# Designing a minibinder against a Stutzerimonas phage tail assembly chaperone

The site on this phage tail assembly chaperone from Stutzerimonas poses a mixed chemical problem. Its helices expose aliphatic and aromatic side chains alongside arginine, glutamine and glutamate, so a binder has to cover nonpolar surface while leaving nearby polar groups with a partner or access to water.

Target sequence: MTTKKAAIDKPFNLADFFTVPVAQAGKPLPLKKPDGTETEYHLMVLGVDAPAARQALLAVQRLFRDERNDKMTDDEKQAIAERASLQYRTALVAGWNLPIEFNKEAVGDLLTNNPGLSLEIEQFSGDRTRFFASTLAA

Starting sequence of the 74-residue minibinder: SRRRRLSARSRRRRRRRRPRMVDFYRWYKEKLLAESGLDEDDPEVQKDLDDFLELLVFMFGSPDEKEVFKALIR

Structure prediction before any mutation:
């Protein structure tokens, strides 16, 4: 008996190579409690190729460029950069399955009070291998 | 050559750690030039790109990675 290669059995579809629609739809990032306990909750995180993620990057560049000046202290400049970073990461969260209505203020509060998650959102969005391997099974 | 092969593997490892920043920088630069109509050497373009590079290092890297990032995008 001859086995066929998996690729031979499927018709070619150029859309299988698209990243933009998937990045814009987002992928689930599972939420864990601080002690590492798994939960049934997830955030929907945009990929780096998403138009909404790119627009967020433009918006934070405008904030960063427009609010800084040469008379500011290093601490003041860092505060602007921290706000830009939080704004970008908040914009990457496009939804969730939490038992409360999705809202960006709550996302901002969550990321401010969970810096590990804030960093993980950015890393997940930009890790193409992990992002595209992630599924909506939850 | 063997020398070139080893150098290429080393560069691929370093590029895997920073592909996001290089992608964002080049994408932004192309967009900035297209929308402004200015050329790459214009002082306003250079200032905008320098600010963006600093923001990218803050958001996606660390302060001691700035010179490495500059080398990657040069």
């Amino acid at each position: 008996m001859t086995t066929k290669k998996a690729a031979i059995d499927k018709p070619f579809n150029l859309a299988d190579f698209f990243t933009v629609p998937v990045a814009q739809a987002g992928k689930p990032l599972p939420l864990k409690k601080p002690d590492g306990t798994e939960t049934e909750y997830h955030l929907m995180v945009l990929g780096v190729d998403a138009p909404a993620a790119r627009q967020a990057l433009l918006a934070v560049q405008r904030l960063f460029r427009d609010e800084r000046n040469d008379k500011m202290t290093d601490d003041e400049k860092q505060a602007i950069a921290e706000r830009a970073s939080l704004q970008y990461r908040t914009a990457l969260v496009a939804g969730w399955n939490l038992p409360i209505e999705f809202n960006k203020e709550a996302v901002g509060d969550l990321l401010t009070n969970n810096p590990g998650l804030s960093l993980e959102i950015e890393q997940f969005s930009g890790d193409r291998t992990r992002f595209f391997a992630s599924t909506l099974a939850a | 050559s063997r020398r070139r092969r080893l150098s290429a593997r080393s560069r691929r490892r370093r590029r895997r750690r920073r592909p996001r920043m290089v992608d964002f920088y080049r994408w932004y630069k192309e967009k900035l030039l297209a929308e402004s109509g200015l050329d790459e050497d214009d002082p306003e373009v250079q200032k905008d790109l320098d600010d963006f590079l600093e923001l990218l290092v803050f958001m996606f890297g660390s302060p001691d990675e700035k010179e490495v990032f500059k080398a990657l995008i040069r």

All structures and binding outcomes here are computed predictions, with no measurements behind them.

The binder meets the target with two helices. The first lies against target Val48, Arg54, Leu57 and Leu58, and the second covers target Val60, Gln61, Phe64 and their surroundings. In each trial, a script applies several changes to the parent sequence, meaning the best design so far. Changes always refer to binder residues.

## The second helix at target Val60, Gln61 and Phe64

In trial 1, the predicted effect of Asp23Glu and Leu55Glu on binding is strongly unfavorable. In the parent sequence, binder Leu55 rests against target Val60, Gln61 and Phe64, while binder Asp23 pairs with target Arg54 near the like-charged target Asp49. The variant has no reliable placement, so its contacts are unknown. Burying a carboxylate in a largely nonpolar patch is a plausible cost.

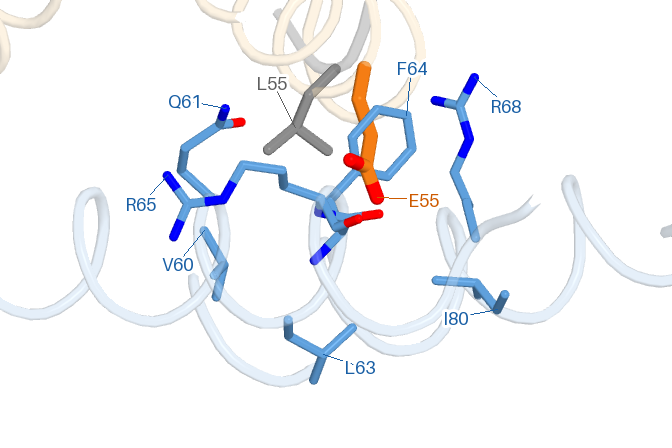
Leu55Glu is overlaid on the parent pose near target Val60, Gln61 and Phe64, with the old side chain gray, the new one orange and target residues blue. Throughout, dashed lines are the polar contacts of just the one model drawn; a bond that most other predictions lack is treated as absent in the text.

In the Phe52Leu and Glu54Arg variant of trial 2, the modelled interaction is greatly weakened. Binder Phe52 originally touches target Leu57 and Gln61, and binder Glu54 lies against target Phe64 while forming a salt bridge with target Arg68. No dependable complex emerges. Arginine may repel the former salt-bridge partner, and leucine may fill less space than the ring.

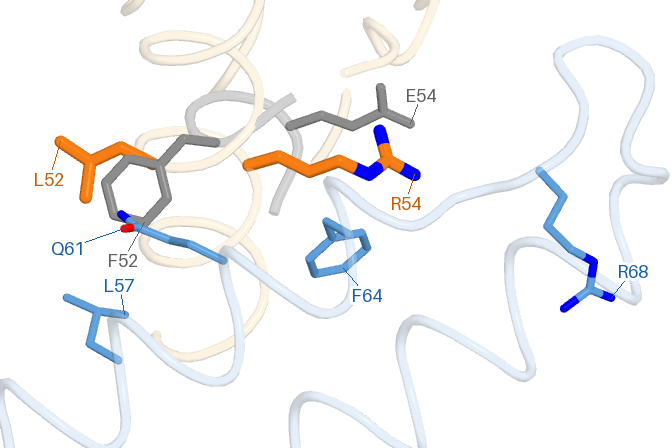
Phe52Leu and Glu54Arg are shown with target Leu57, Gln61, Phe64 and Arg68.

Lys31Met and Leu55His, placed in the parent sequence in trial 3, appear highly unfavorable to predicted binding. Binder Lys31 normally lies against target Leu58, but the variant's position is uncertain. Methionine could presumably keep such a contact, whereas a polar imidazole seems a poor substitute for leucine beside target Val60 and Phe64.

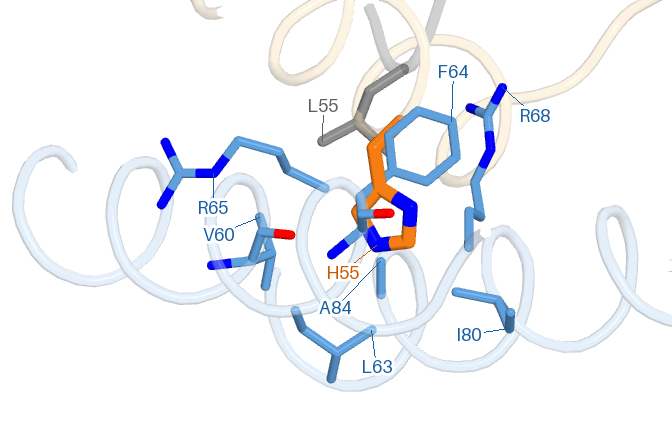
Leu55His is overlaid on the parent pose near target Val60, Leu63 and Phe64.

The trial 4 variant, with Phe24Lys, Leu55Trp and Phe58Tyr, is predicted to bind far worse and is dropped. In the parent sequence, binder Phe24 contacts target Val48, Arg54 and Leu57, and binder Phe58 contacts target Gln78, Ala81 and Glu82. The variant cannot be placed with confidence. Lysine would bring positive charge near target Arg54, and tryptophan may be too bulky for binder position 55.

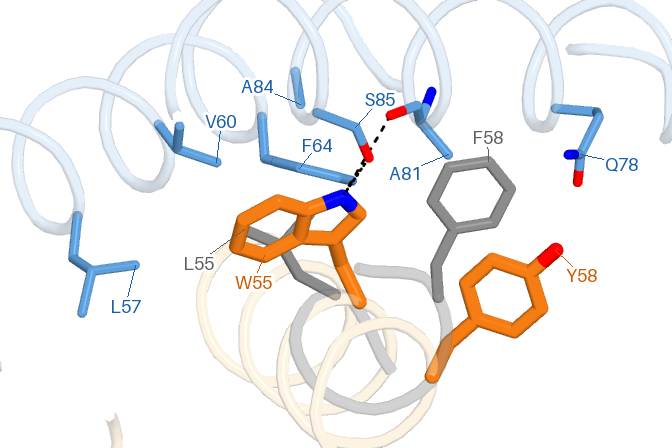
Leu55Trp and Phe58Tyr are shown with target Val60, Phe64, Gln78 and Ala81.

For Asp48His, Glu54Tyr and Leu55Gln in trial 5, the computed result is a large decrease in binding. Binder Asp48 ordinarily hydrogen-bonds to target Gln61 and pairs with target Arg65. The new geometry is unresolved, but the changes remove the acidic partners of target Arg65 and Arg68 and make a nonpolar contact polar, any of which could contribute.

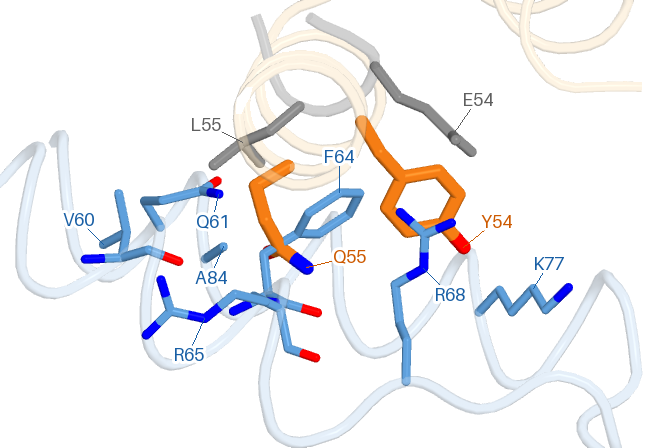
Leu55Gln and Glu54Tyr are overlaid on the parent pose near target Val60, Gln61, Phe64 and Arg68.

## Aromatic and charged contacts on both helices

In trial 6, the predicted effect of Asp23Glu, Phe24Gln and Asp51Glu is strongly unfavorable. Binder Asp51 sits against target Phe64 in the parent sequence, and the variant yields no trustworthy contacts for comparison. Both acids keep their charge, so losing the ring beside target Val48 and Leu57 is the more obvious suspect, although it is not tested alone.

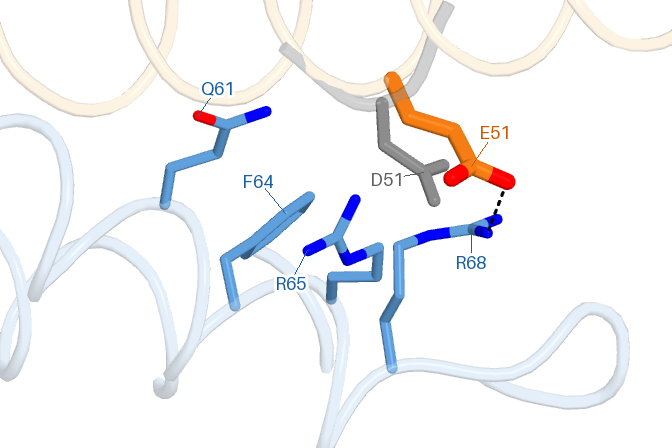
Asp51Glu is shown with target Gln61, Phe64, Arg65 and Arg68.

In the Tyr28Phe, Phe52Val and Glu54Trp variant of trial 7, the modelled interaction is much weaker. Binder Tyr28 starts against target Leu58 and Gln61, and the change removes only its hydroxyl. With no reliable pose to inspect, the smaller side chain at binder position 52 and the missing partner for target Arg68 remain possible explanations.

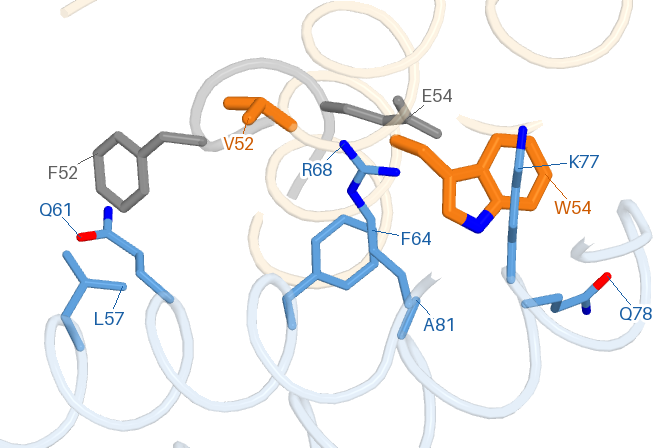
Glu54Trp and Phe52Val are shown with target Leu57, Gln61, Phe64 and Arg68.

Arg20Tyr, Glu54Phe and Phe58Leu, combined in trial 8, seem very unfavorable to predicted binding. In the parent sequence, binder Arg20 forms a salt bridge with target Glu122 and touches target Gly126. The variant, whose placement is uncertain, lacks the charges for both this bridge and the one to target Arg68. The starting design remains the parent sequence.

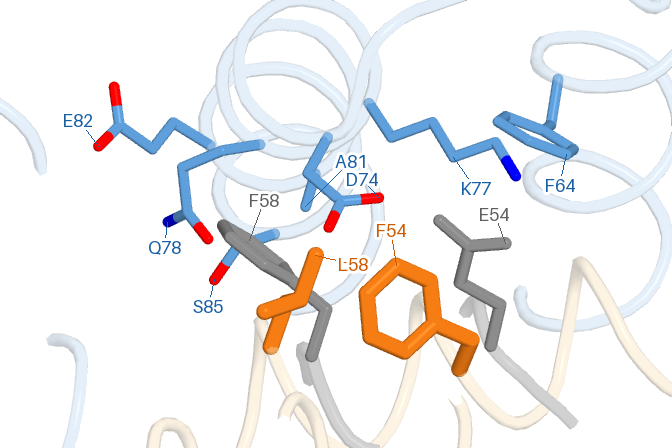
Phe58Leu and Glu54Phe are shown with target Phe64, Lys77, Gln78 and Ala81.

The trial 9 variant, with Arg20Leu, Asp51Ile and Phe58Leu, is predicted to bind better and becomes the parent sequence. Binder Leu20 trades the bridge to target Glu122 for contact with target Val48. Binder Ile51 retains target Phe64 and also reaches target Arg65 and Arg68. Binder Leu58 keeps target Ala81 but exchanges target Gln78 and Glu82 for Phe64 and Lys77.

Elsewhere, binder Glu54 gains a salt bridge to target Lys77, binder Trp27 gains contact with target Leu57 as binder Phe52 loses it, and binder Met59 leaves target Ser85. Fuller nonpolar coverage of target Phe64 may explain the gain, though no single change can be credited. Phe58Leu also occurs in trial 8, so the accompanying changes evidently matter.

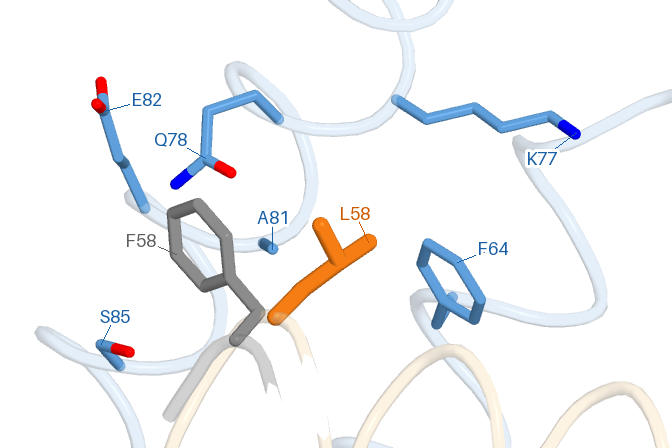
Phe58Leu is shown with target Phe64, Lys77, Gln78, Ala81 and Glu82.

For Tyr28Glu and Glu54Tyr in trial 10, computed binding falls sharply. Binder Glu54 now bridges target Arg68 and Lys77, which a neutral tyrosine cannot do, and glutamate at binder position 28 replaces a ring beside target Leu58 with a charge. Either could account for the absence of a well-defined complex.

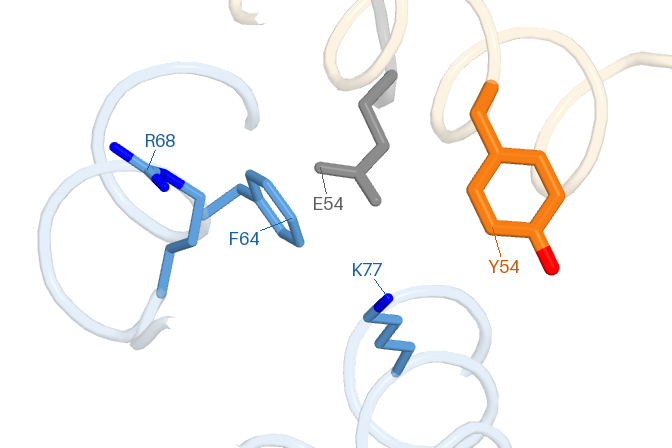
Glu54Tyr is shown with target Phe64, Arg68 and Lys77.

In trial 11, the predicted effect of Phe52Asp and Met59Phe is strongly unfavorable. Binder position 52 leaves target Gln61 and forms a salt bridge with target Arg68. Binder Phe59 keeps the methionine's contacts with target Val60, Ala84 and Tyr88 and adds target Phe64 and Ser85, the latter with a backbone hydrogen bond. The binder shifts, however, separating its Leu20 from target Val48 and its Asp23 from target Arg54. The new contacts apparently do not repay this displacement.

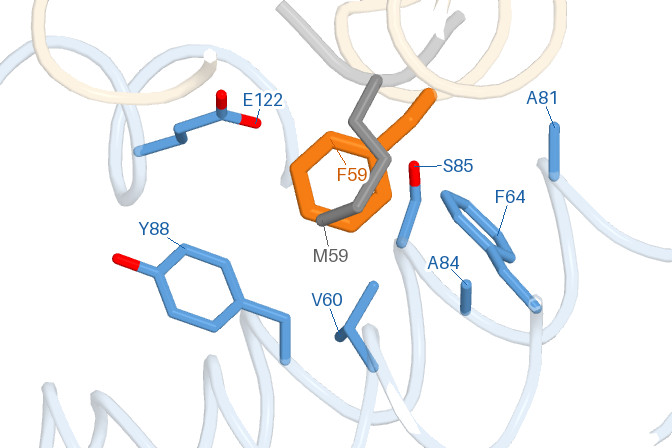
Met59Phe is shown with target Val60, Phe64, Ala84, Ser85 and Tyr88.

## The flanks near target Leu58 and Lys77

In the Arg18Leu and Lys31Tyr variant of trial 12, the modelled interaction is strengthened, and both changes are carried forward. Binder position 18 has no persistent target contact before or after, and binder Tyr31 touches target Leu58 as the lysine does. The contacts therefore do not explain the gain. A ring may cover that leucine better, or removing positive charges may help against an arginine-rich site.

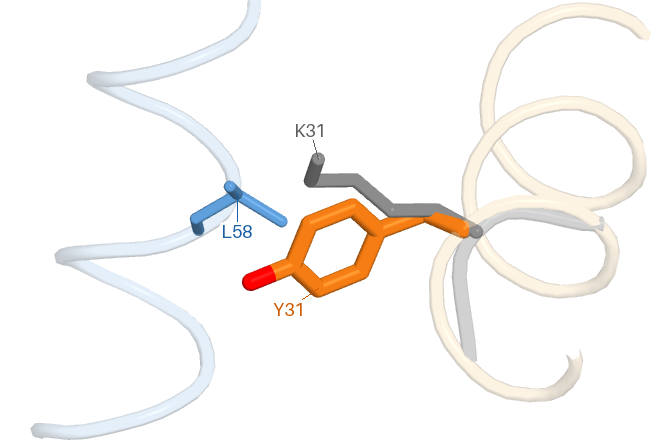
Lys31Tyr is shown with target Leu58.

Arg17Lys and Leu58Tyr, placed in the new parent sequence in trial 13, seem to make little difference to predicted binding. Either residue at binder position 17 forms a salt bridge with target Glu122. Binder Tyr58 preserves contacts with target Phe64, Lys77 and Ala81, adds target Gln78 and hydrogen-bonds to target Asp74. The cost of desolvating these polar groups may offset the additions. Neither change is kept.

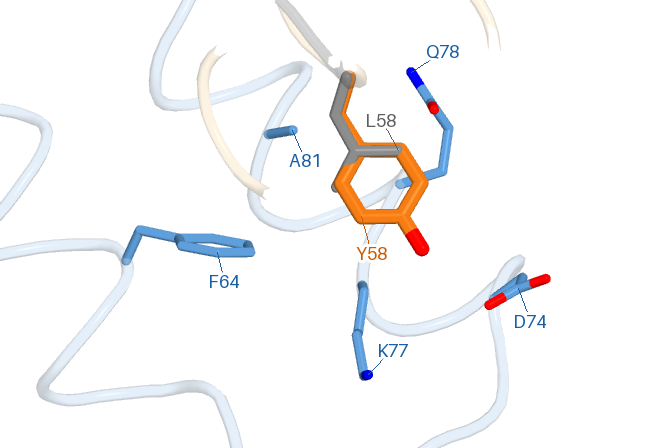
Leu58Tyr is shown with target Phe64, Asp74, Lys77, Gln78 and Ala81.

## The surface from target Gln61 to Tyr88

The trial 14 variant, with Leu20Met, Phe52Lys and Leu55Ile, is expected to bind far worse and is discarded. The original residues touch target Val48, Gln61 and the patch around Phe64, respectively, and their replacements cannot be located reliably. Lysine adds charge near a basic surface, while β-branched isoleucine may not reproduce leucine's fit.

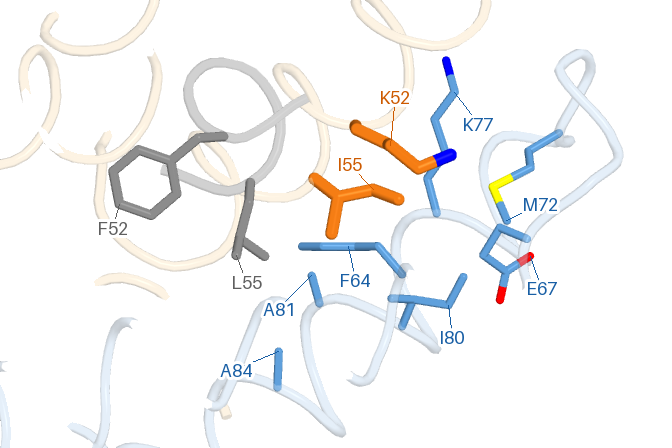
Leu55Ile and Phe52Lys are shown with target Phe64, Lys77, Ile80 and Ala81.

For Phe52Arg and Leu55Lys in trial 15, the computed result is a large decrease in binding. Both parent residues contact target Gln61, and binder Leu55 also meets target Val60, Phe64 and Ala81. No convincing arrangement is found, plausibly because cations replace nonpolar side chains near target Arg65 and Arg68.

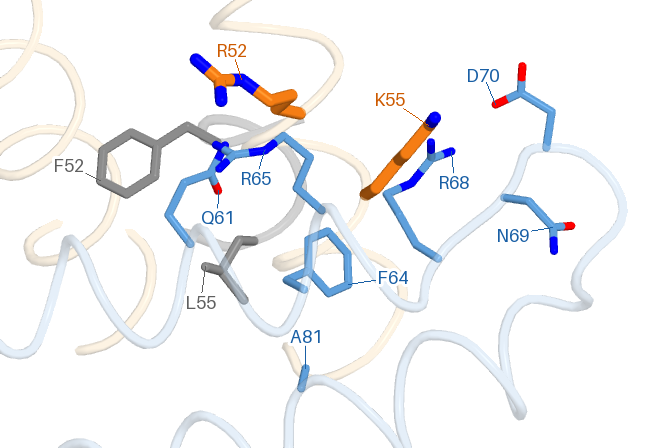
Leu55Lys and Phe52Arg are overlaid on the parent pose near target Gln61, Phe64, Arg65 and Arg68.

In trial 16, the predicted effect of Phe24Trp, Asp48His and Met59Leu is unfavorable, and the parent sequence stands. Binder Trp24 keeps target Leu57 and hydrogen-bonds to target Tyr88 but loses target Val48 and Arg54. Binder His48 only grazes target Gln61 and Arg65, without the aspartate's hydrogen bonds or salt bridge. Binder Leu59 meets target Ala81 and Glu82 in place of Val60, Ala84 and Tyr88. Binder Leu55 also loses target Val60 and Gln61, suggesting that the central packing loosens.

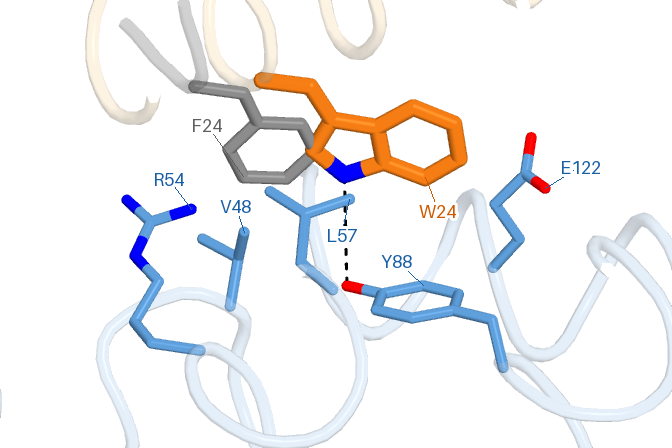
Phe24Trp is shown with target Val48, Arg54, Leu57 and Tyr88.

## The whole interface

The best design is that of trial 12, which carries Arg18Leu, Arg20Leu, Lys31Tyr, Asp51Ile and Phe58Leu. It is predicted to bind far better than the starting design, and its interface is modelled with confidence.

Final sequence: SRRRRLSARSRRRRRRRLPLMVDFYRWYKEYLLAESGLDEDDPEVQKDLDIFLELLVLMFGSPDEKEVFKALIR

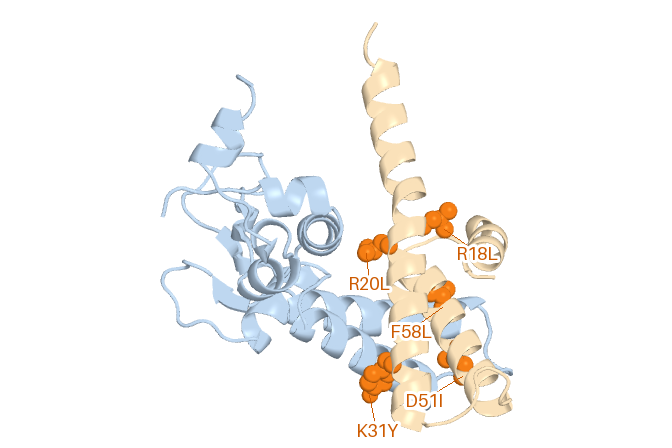
The final complex shows the target in pale blue and the binder in pale orange, with side chains that differ from the start as orange spheres.

The predictions favor a nonpolar center with acidic partners for the surrounding basic residues, although no position is tested alone. On the second helix, binder Ile51, Leu55 and Leu58 surround target Phe64, with tyrosine apparently tolerated at binder position 58. Binder Phe52 lies on target Gln61, and binder Met59 and Phe60 reach target Tyr88. On the first helix, binder Leu20 and the aromatic Phe24, Trp27, Tyr28 and Tyr31 together cover target Val48, Leu57 and Leu58.

The favored charge pairs join binder Asp23 to target Arg54 and Arg128, binder Asp48 to target Arg65, binder Glu54 to target Arg68 and Lys77, and binder Arg17 to target Glu122. Every variant that replaces binder Phe24, Asp48, Phe52, Glu54 or Leu55 is predicted to bind worse. The predictions thus favor retaining these residues, keeping charged and polar groups out of the nonpolar center, and avoiding new contacts that come at the cost of the existing packing.